The target is a nitroreductase from Actinomycetes.

Target sequence: MNLSPAHLGARLLQDRRSARAPIWLFRHGLGWLFGGRVLLLEHVGRKSGEPRFVCLELVERPEPDALVIVSGFGRRAQWYRNLEAEPRCHVSIGTRRRVPALARFLSAEESAETLGRYATEHPRAWQQLRGVIEEAVGHEVAGLPMVRLDLLPERT

Starting minibinder sequence: EEEEEEKEEAEKVMFFLFSLQNEFQEYLEEKEEEEEIDEDEKEEIERVKGVMKIINALLFAYLFYLFLSA

In silico complex, binder last:
Amino acid sequence: MNLSPAHLGARLLQDRRSARAPIWLFRHGLGWLFGGRVLLLEHVGRKSGEPRFVCLELVERPEPDALVIVSGFGRRAQWYRNLEAEPRCHVSIGTRRRVPALARFLSAEESAETLGRYATEHPRAWQQLRGVIEEAVGHEVAGLPMVRLDLLPERT
Amino acid sequence: EEEEEEKEEAEKVMFFLFSLQNEFQEYLEEKEEEEEIDEDEKEEIERVKGVMKIINALLFAYLFYLFLSA
Repeated sequence: MNLSPAHLGARLLQDRRSARAPIWLFRHGLGWLFGGRVLLLEHVGRKSGEPRFVCLELVERPEPDALVIVSGFGRRAQWYRNLEAEPRCHVSIGTRRRVPALARFLSAEESAETLGRYATEHPRAWQQLRGVIEEAVGHEVAGLPMVRLDLLPERT
Repeated sequence: EEEEEEKEEAEKVMFFLFSLQNEFQEYLEEKEEEEEIDEDEKEEIERVKGVMKIINALLFAYLFYLFLSA
């Protein structure tokens, strides 16, 4: 026996805890702590068919039921690929919980316009974030893919 | 005035990094479950792991600052 049970348990707990902390908050009704700046996306795993959860920052909210998000990791992000395969999803934001939504992918032109507004309004933030993104992907980043989530009206 | 704008800009960076961290964590967990990973993917995984350490340090600093400010 070359590995201690305590060592294996500590590694598993840390991985589980890191992945679950913000999701745990939303799932226990504490999503309002993020003040509408962060949403919980519930999306269908392309390979597993099981629900997956990710917390993402809201880029823009052009209308109360229209939420724009961006993939900083680009097309390699798992949630982005999963929404390509199944655009129906659920969103929790603020006090709203598990609202059905439909993903619509922005064109390259629409994404560039949205990113341009962000870069103009927050130039120092964009400069820092671009650097972090380019380090992770290993090349220059000209644009970021964006997705619009249209929250569907509740049925009577 | 400009101090309030700088705080808002710092918060935007914090929330974006939080979002990016979540994307990277989801990616890394998916890749750990795959048995067939080519060399380009291995290099990408290592870059993501390195960037994650930087992101986590920045997020910890922001959370610590907010805790002290409360």

All structures and changes in binding described here are computed predictions, not laboratory measurements.

## Design 1: edits at 11, 15, 26 and 44

The starting binder is the first template, the best design so far, against which edits are judged. It receives Glu11→Gln, Phe15→Thr and Glu26→Tyr in helix 1, and Glu44→Tyr in helix 2. Glu11 and Glu44 form salt bridges with target Arg37 and Arg76, respectively. Phe15 lies against target Arg37, Val38 and Glu57, while Glu26 hydrogen-bonds to target His43 and the Trp79 backbone.

The design ranks far worse and is set aside. No reliable binding arrangement emerges. Removing charged partners and an aromatic surface together may be too much, but no single edit can be blamed.

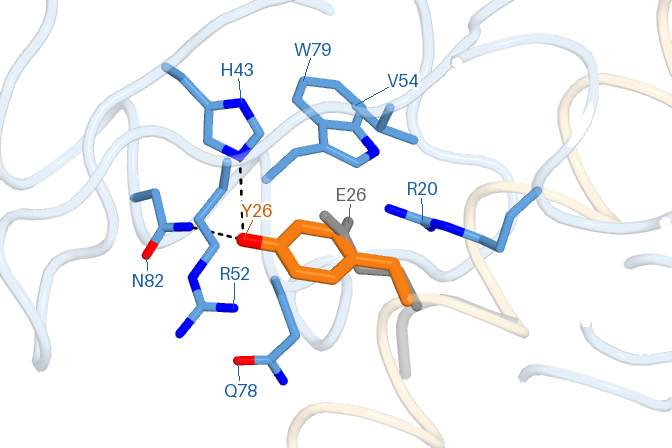
Glu26→Tyr near target His43, Gln78 and Trp79, with the old side chain in gray, the new one in orange and target residues in blue. The close-ups each come from a single predicted structure, whose polar contacts are dashed; only those that persist from model to model count as bonds in the text.

## Design 2: edits at 22, 23, 41 and 47

Asn22→Gln and Glu23→Asn in helix 1 accompany Glu41→Arg and Arg47→Gly in helix 2. Asn22 hydrogen-bonds to the backbone of target Cys55, and Arg47 to that of Ala136 and Val137. Glu23 bonds to target Ser71, Trp79 and the backbone of Gly72 and Phe73. Glu41 has no lasting contact.

The combination is predicted to impair binding severely, and its placement on the target is uncertain. Shortening Glu23 could break its hydrogen-bond network, and glycine could destabilize helix 2, though neither effect is isolated. The template stands.

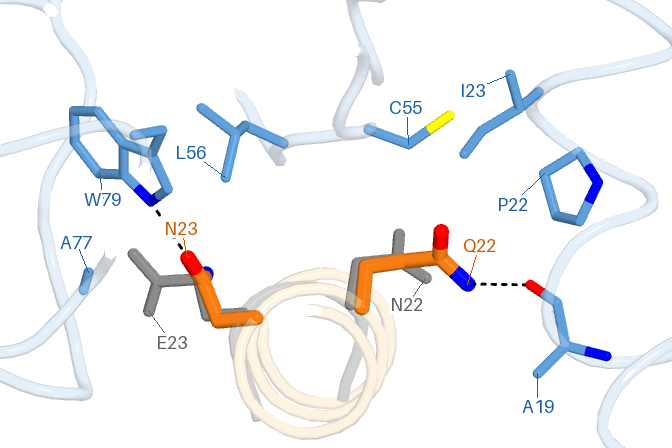
Glu23→Asn and Asn22→Gln near target Cys55, Leu56 and Trp79.

## Design 3: Glu26→Leu

Glu26 in helix 1 changes alone this time. It rests against target Gln78 while hydrogen-bonding to His43 and the Trp79 backbone.

Leucine ranks far worse and is rejected, with no dependable model of the complex. Its side chain cannot accept hydrogen bonds, so this site probably needs the polar carboxylate. Losing that group may also have contributed to the result of design 1.

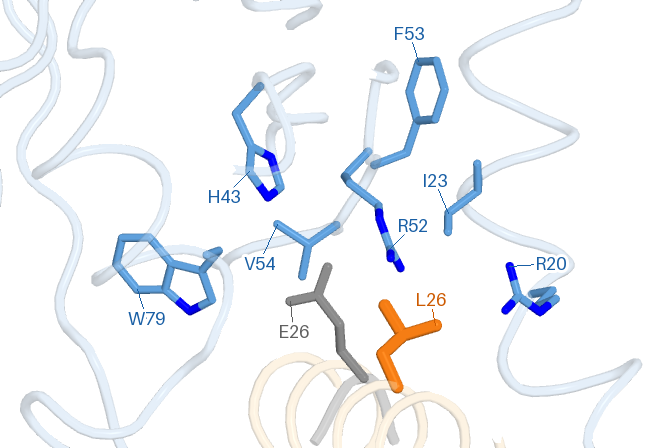
Glu26→Leu near target His43, Val54 and Trp79.

## Design 4: Gln21→Arg

Gln21, in helix 1, has no consistent partner on the target.

The edit is predicted to improve binding and enters the template. Arg21 hydrogen-bonds to the backbone of target Asp15 and touches Ala19. Its longer side chain apparently reaches a helix that glutamine left unused, outweighing some lost packing by binder Phe16, Asn22 and Glu44.

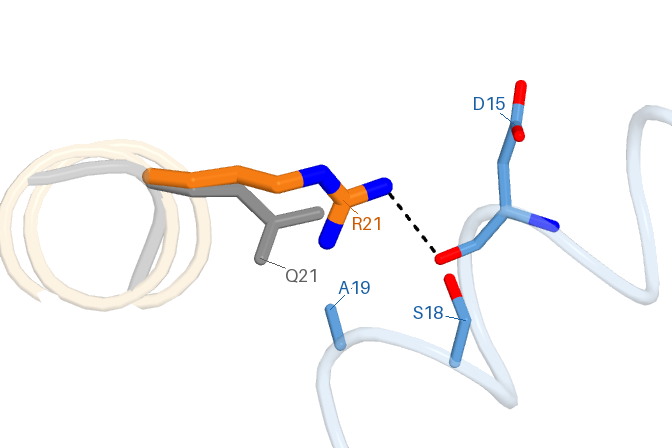
Gln21→Arg beside target Asp15, Ser18 and Ala19.

## Design 5: Asn22→Gln

This helix 1 edit from design 2 now appears by itself. Asn22 hydrogen-bonds to the backbone of target Cys55.

The change is predicted to be harmless but offers no gain, so the template keeps asparagine. Gln22 bonds to the backbone of target Ala19 instead and touches Cys55. One amide seems able to replace the other, which makes this edit an unlikely sole cause of the drop in design 2.

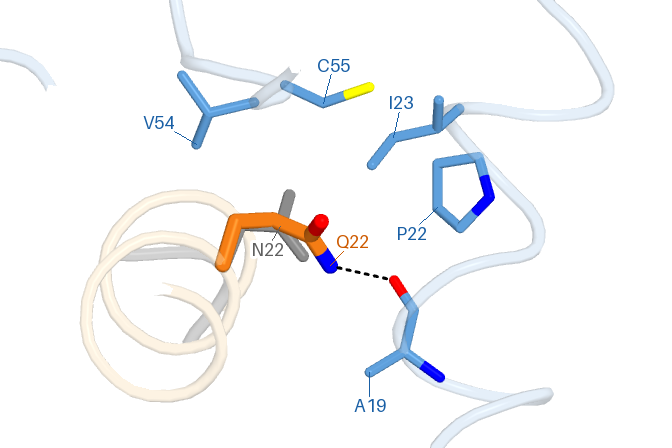
Asn22→Gln near target Ala19 and Cys55.

## Design 6: Phe18→Val

Phe18 in helix 1 sits against a nonpolar patch formed by target Pro22, Val38 and Cys55.

The design ranks worse, and phenylalanine stays. Val18 only grazes target Pro22. Although still hydrophobic, it is probably too short to cover the patch that the ring spans.

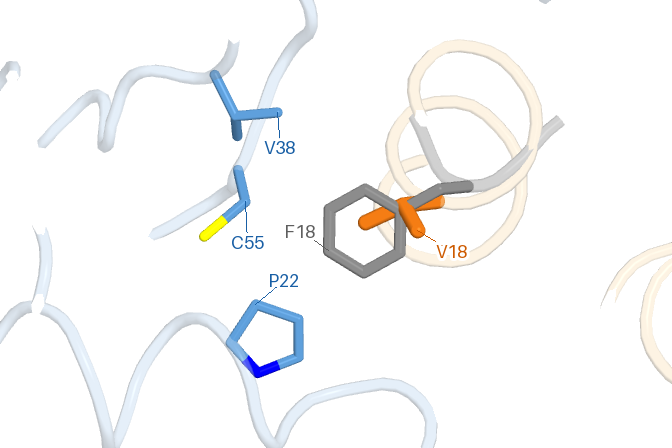
Phe18→Val with target Pro22, Val38 and Cys55.

## Design 7: Glu32→Met

In the current template, Glu32 of helix 1 forms a salt bridge with target Arg16.

Predicted binding is essentially unchanged, and the edit is not kept. Met32 finds no regular partner. The lost bridge evidently adds little, as is common for charge pairs exposed to water.

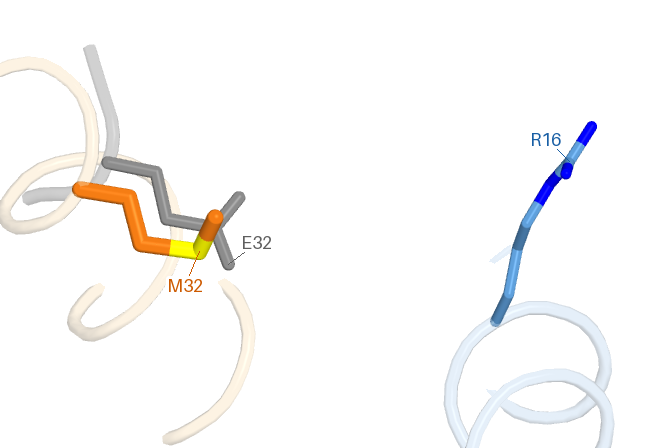
Glu32→Met near target Arg16.

## Design 8: Glu11→Asp

Glu11 in helix 1 pairs with the positive charge of target Arg37.

Aspartate ranks about level with the template, which is retained. The shorter side chain keeps its charge but hardly reaches target Arg37, suggesting that a close salt bridge is dispensable here too.

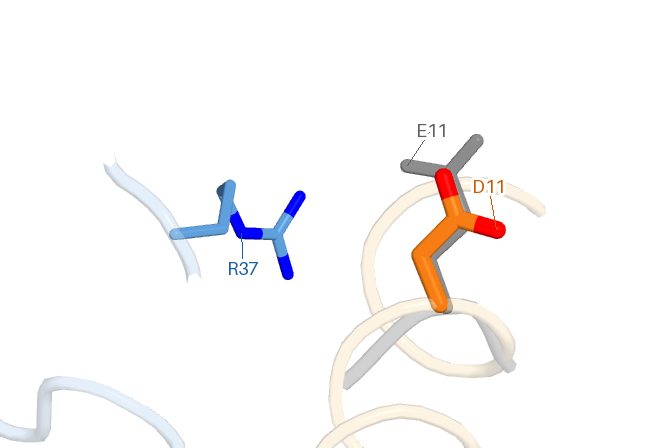
Glu11→Asp near target Arg37.

## Design 9: Gln25→Val

Gln25, in helix 1, lies against target Ala19.

This edit is predicted to be helpful and is carried forward. Val25 contacts both Ala19 and Arg16 of the target, while binder Arg21 gains packing with target Asp15, and Glu44 with Phe73. A compact nonpolar group probably suits the alanine methyl and the hydrocarbon part of arginine better than a flexible amide does.

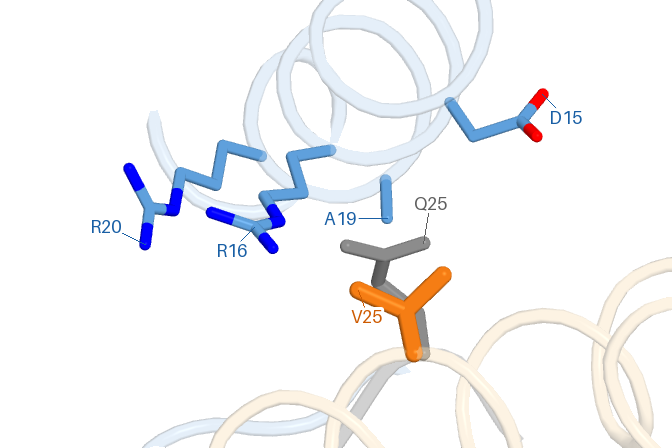
Gln25→Val beside target Arg16 and Ala19.

## Design 10: Asn22→Tyr

Asn22 in helix 1, still bonded to the backbone of target Cys55, now gives way to an aromatic residue.

Tyrosine is predicted to impair binding and is discarded. It touches target Ala19, Ile23 and Val54 and hydrogen-bonds to the Phe53 backbone. However, binder Val25 loses contact with target Ala19, Ser19 its packing with Glu57, and Phe16 its contact with Leu144. Since glutamine was tolerated, the ring's bulk may be disturbing how the helix sits, despite its own new contacts.

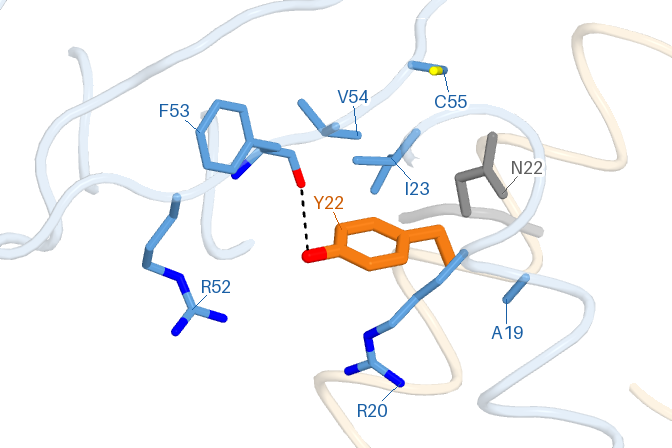
Asn22→Tyr among target Ala19, Ile23, Phe53 and Val54.

## Design 11: Asn56→Ser

Asn56, in helix 2, hydrogen-bonds to target Asp15.

The ranking stays about the same, and so does the template. Ser56 bonds to the backbone of target Leu13 and touches Leu13 and Gln14. Binder Arg21 also gains a bond to that backbone but loses its salt bridge with target Asp15. These gains and losses plausibly cancel.

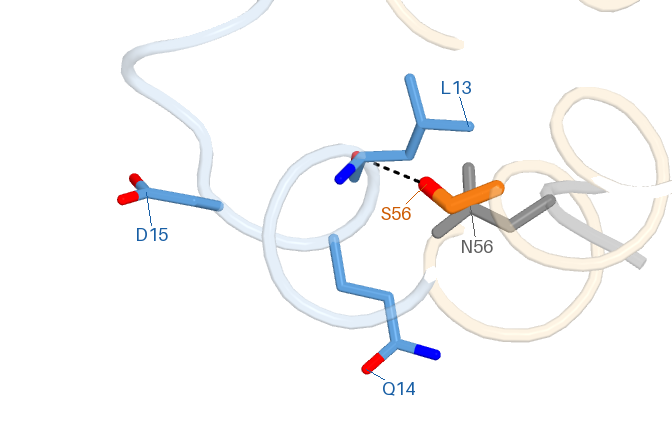
Asn56→Ser near target Leu13, Gln14 and Asp15.

## Design 12: Tyr27→Ser

Tyr27 in helix 1 rests against the ring of target Phe73.

The design ranks worse and is dropped. Ser27 still touches target Phe73 and adds a hydrogen bond to the Gln78 backbone, but binder Leu20 loses its contact with Phe73. The new bond probably cannot make up for poorer coverage of this aromatic side chain.

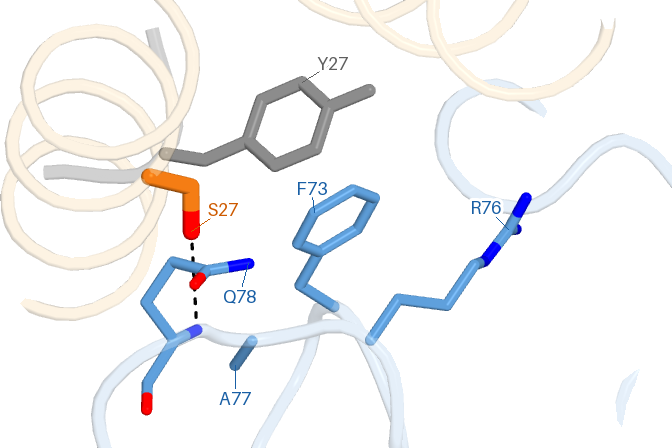
Tyr27→Ser near target Phe73 and Gln78.

## Design 13: edits at 15, 17, 23 and 41

Helix 1 receives Phe15→Tyr, Leu17→Ile and Glu23→Leu, and helix 2 receives Glu41→Lys. Phe15 contacts target Arg37, Val38 and Glu57, and Leu17 contacts Leu129. Glu23 holds its hydrogen bonds to target Ser71, Gly72, Phe73 and Trp79, whereas Glu41 just brushes Arg76.

Together the edits rank far worse, yield no trustworthy docked structure and are abandoned. Glu23→Leu is the leading suspect because leucine cannot make those bonds. Design 2 also lacked Glu23, but both designs carry other edits, so the cause remains unproven.

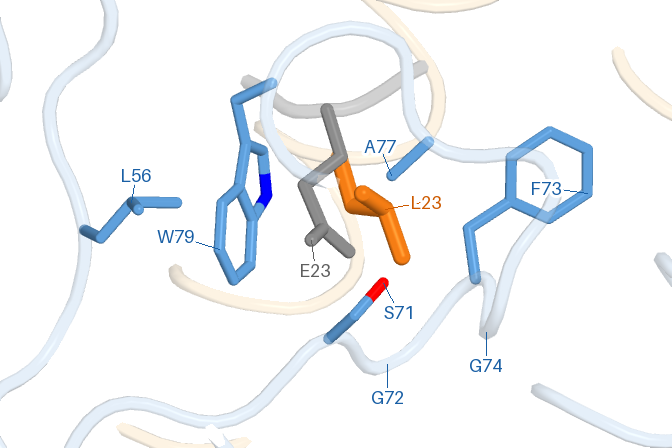
Glu23→Leu near target Ser71, Gly72, Phe73 and Trp79, with the variant laid onto the earlier design's pose.

## Design 14: Val13→Ala

Val13, in helix 1, touches target Ala125 and Leu129.

Trimming it is predicted to be harmless, though without benefit, so valine remains. Ala13 keeps the contact with target Ala125 and loses Leu129. Binder Phe16 and Leu17 also lie against that leucine in the template, which may make valine's share redundant.

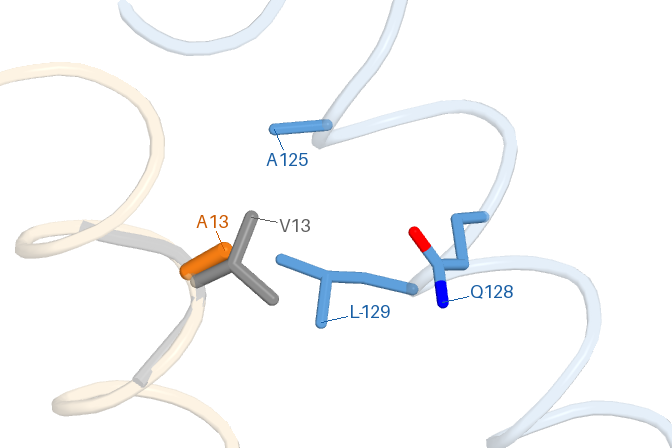
Val13→Ala near target Ala125 and Leu129.

## Design 15: Glu9→Gln

Glu9 in helix 1 lies against target His122 and Ala125 and hydrogen-bonds to the Ala125 backbone.

Glutamine ranks much like the template and is not adopted. It preserves the packing without the hydrogen bond, so neither that bond nor the negative charge appears essential.

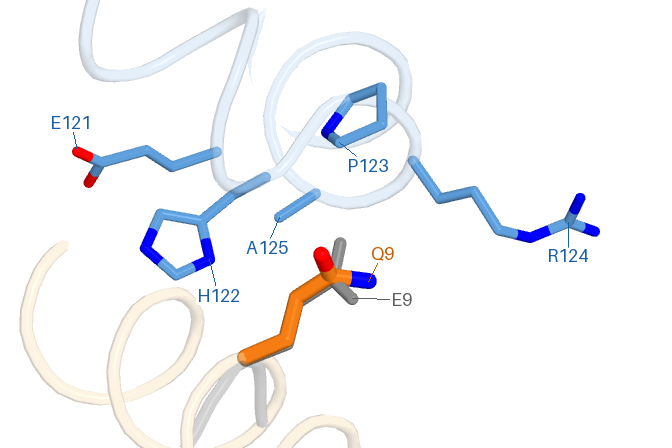
Glu9→Gln beside target His122 and Ala125.

## Design 16: edits at 8, 12, 24 and 52

Glu8→Arg, Lys12→Ala and Phe24→Leu in helix 1 are combined with Met52→Arg in helix 2. Glu8 has no stable contact. Lys12 forms a salt bridge with target Glu57 and touches Tyr118 and His122. Phe24 lies against target Phe73 and Ala136, and Met52 against Asp15.

The set is predicted to improve binding and becomes the template. Arg8 skims target His122, Ala12 retains only His122, and Leu24 retains only Phe73. Arg52 adds a salt bridge with target Asp15. Placing a positive charge beside that aspartate is a plausible source of the gain, but this comparison cannot divide the credit among the edits.

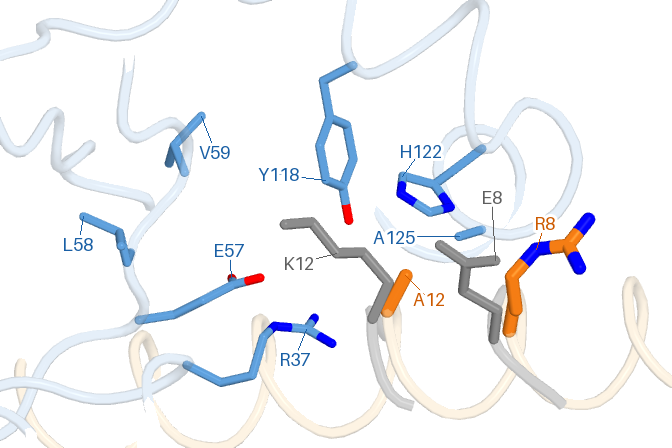
Lys12→Ala and Glu8→Arg near target Glu57, Tyr118 and His122.

## Design 17: Phe60→Ala

Phe60, in helix 2, makes no persistent contact with the target.

The edit is predicted to be neutral and is not carried forward. Ala60 makes no lasting contact either, consistent with a position outside the interface.

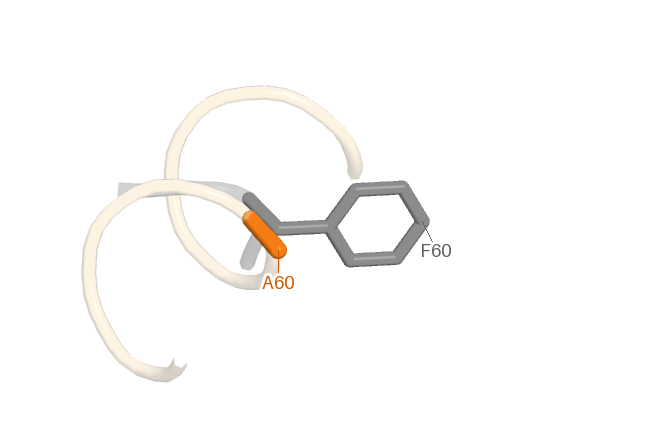
Phe60→Ala, with no target residue close enough to be drawn.

## Design 18: Ala12→Lys

This edit restores the original residue at position 12 of helix 1, where alanine touches target His122.

The reversal ranks worse, so alanine stays. Lys12 contacts target His122 and Ala125 without recovering its salt bridge to Glu57. Binder Phe16 also loses a backbone hydrogen bond to target Glu57. A small residue may let the helix settle more favorably in this template, which suggests that Lys12→Ala contributed to the gain in design 16.

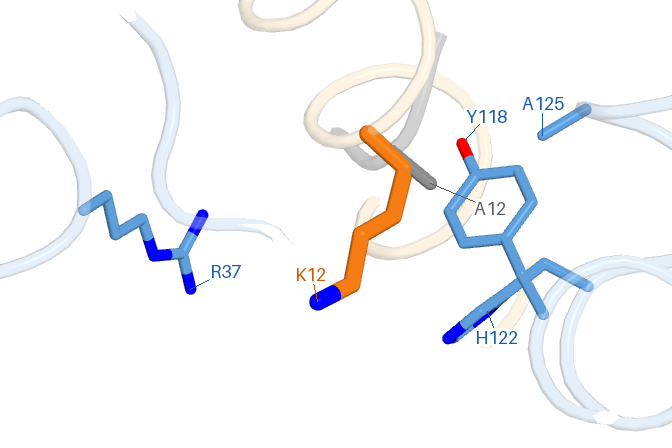
Ala12→Lys near target Tyr118, His122 and Ala125.

## What the target asks of a binder

The best design overall is design 16, which carries Glu8→Arg, Lys12→Ala, Gln21→Arg, Phe24→Leu, Gln25→Val and Met52→Arg. It ranks far better than the starting binder, and its interface is predicted with confidence.

Final sequence: EEEEEEKREAEAVMFFLFSLRNELVEYLEEKEEEEEIDEDEKEEIERVKGVRKIINALLFAYLFYLFLSA

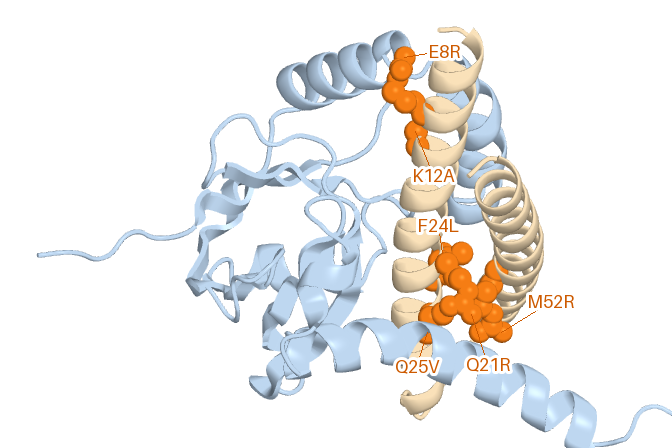
The whole final complex, with the target in pale blue, the binder in pale orange and side chains that differ from the start as orange spheres.

The predictions favor an interface carried mainly by helix 1, with glutamates at binder positions 23 and 26. Glu26 bonds to target His43 and the Trp79 backbone, and replacing it with leucine alone is predicted to be very harmful. Glu23 bonds to the target's Ser71–Phe73 segment and Trp79, although the evidence for it comes only from combined edits.

Around these polar anchors, the models favor large rings at binder Phe18, over target Pro22, Val38 and Cys55, and at Tyr27, against target Phe73. Binder Phe15, Phe16, Leu17 and Leu20 supply further nonpolar contact, but none is tested alone. Elsewhere, modest size is preferred: alanine at 12 beside target His122, valine at 25 beside Ala19, and an amide at 22 near Cys55. Arginine is favored at 21 near target Asp15 and possibly at 52, where its effect is not isolated.

Binder positions 9, 11, 13, 32, 56 and 60 tolerate the substitutions tried. The predictions argue against removing the anchoring carboxylates, shrinking the rings at 18 and 27, or placing tyrosine at 22 or lysine at 12, even when the new side chain makes contacts of its own.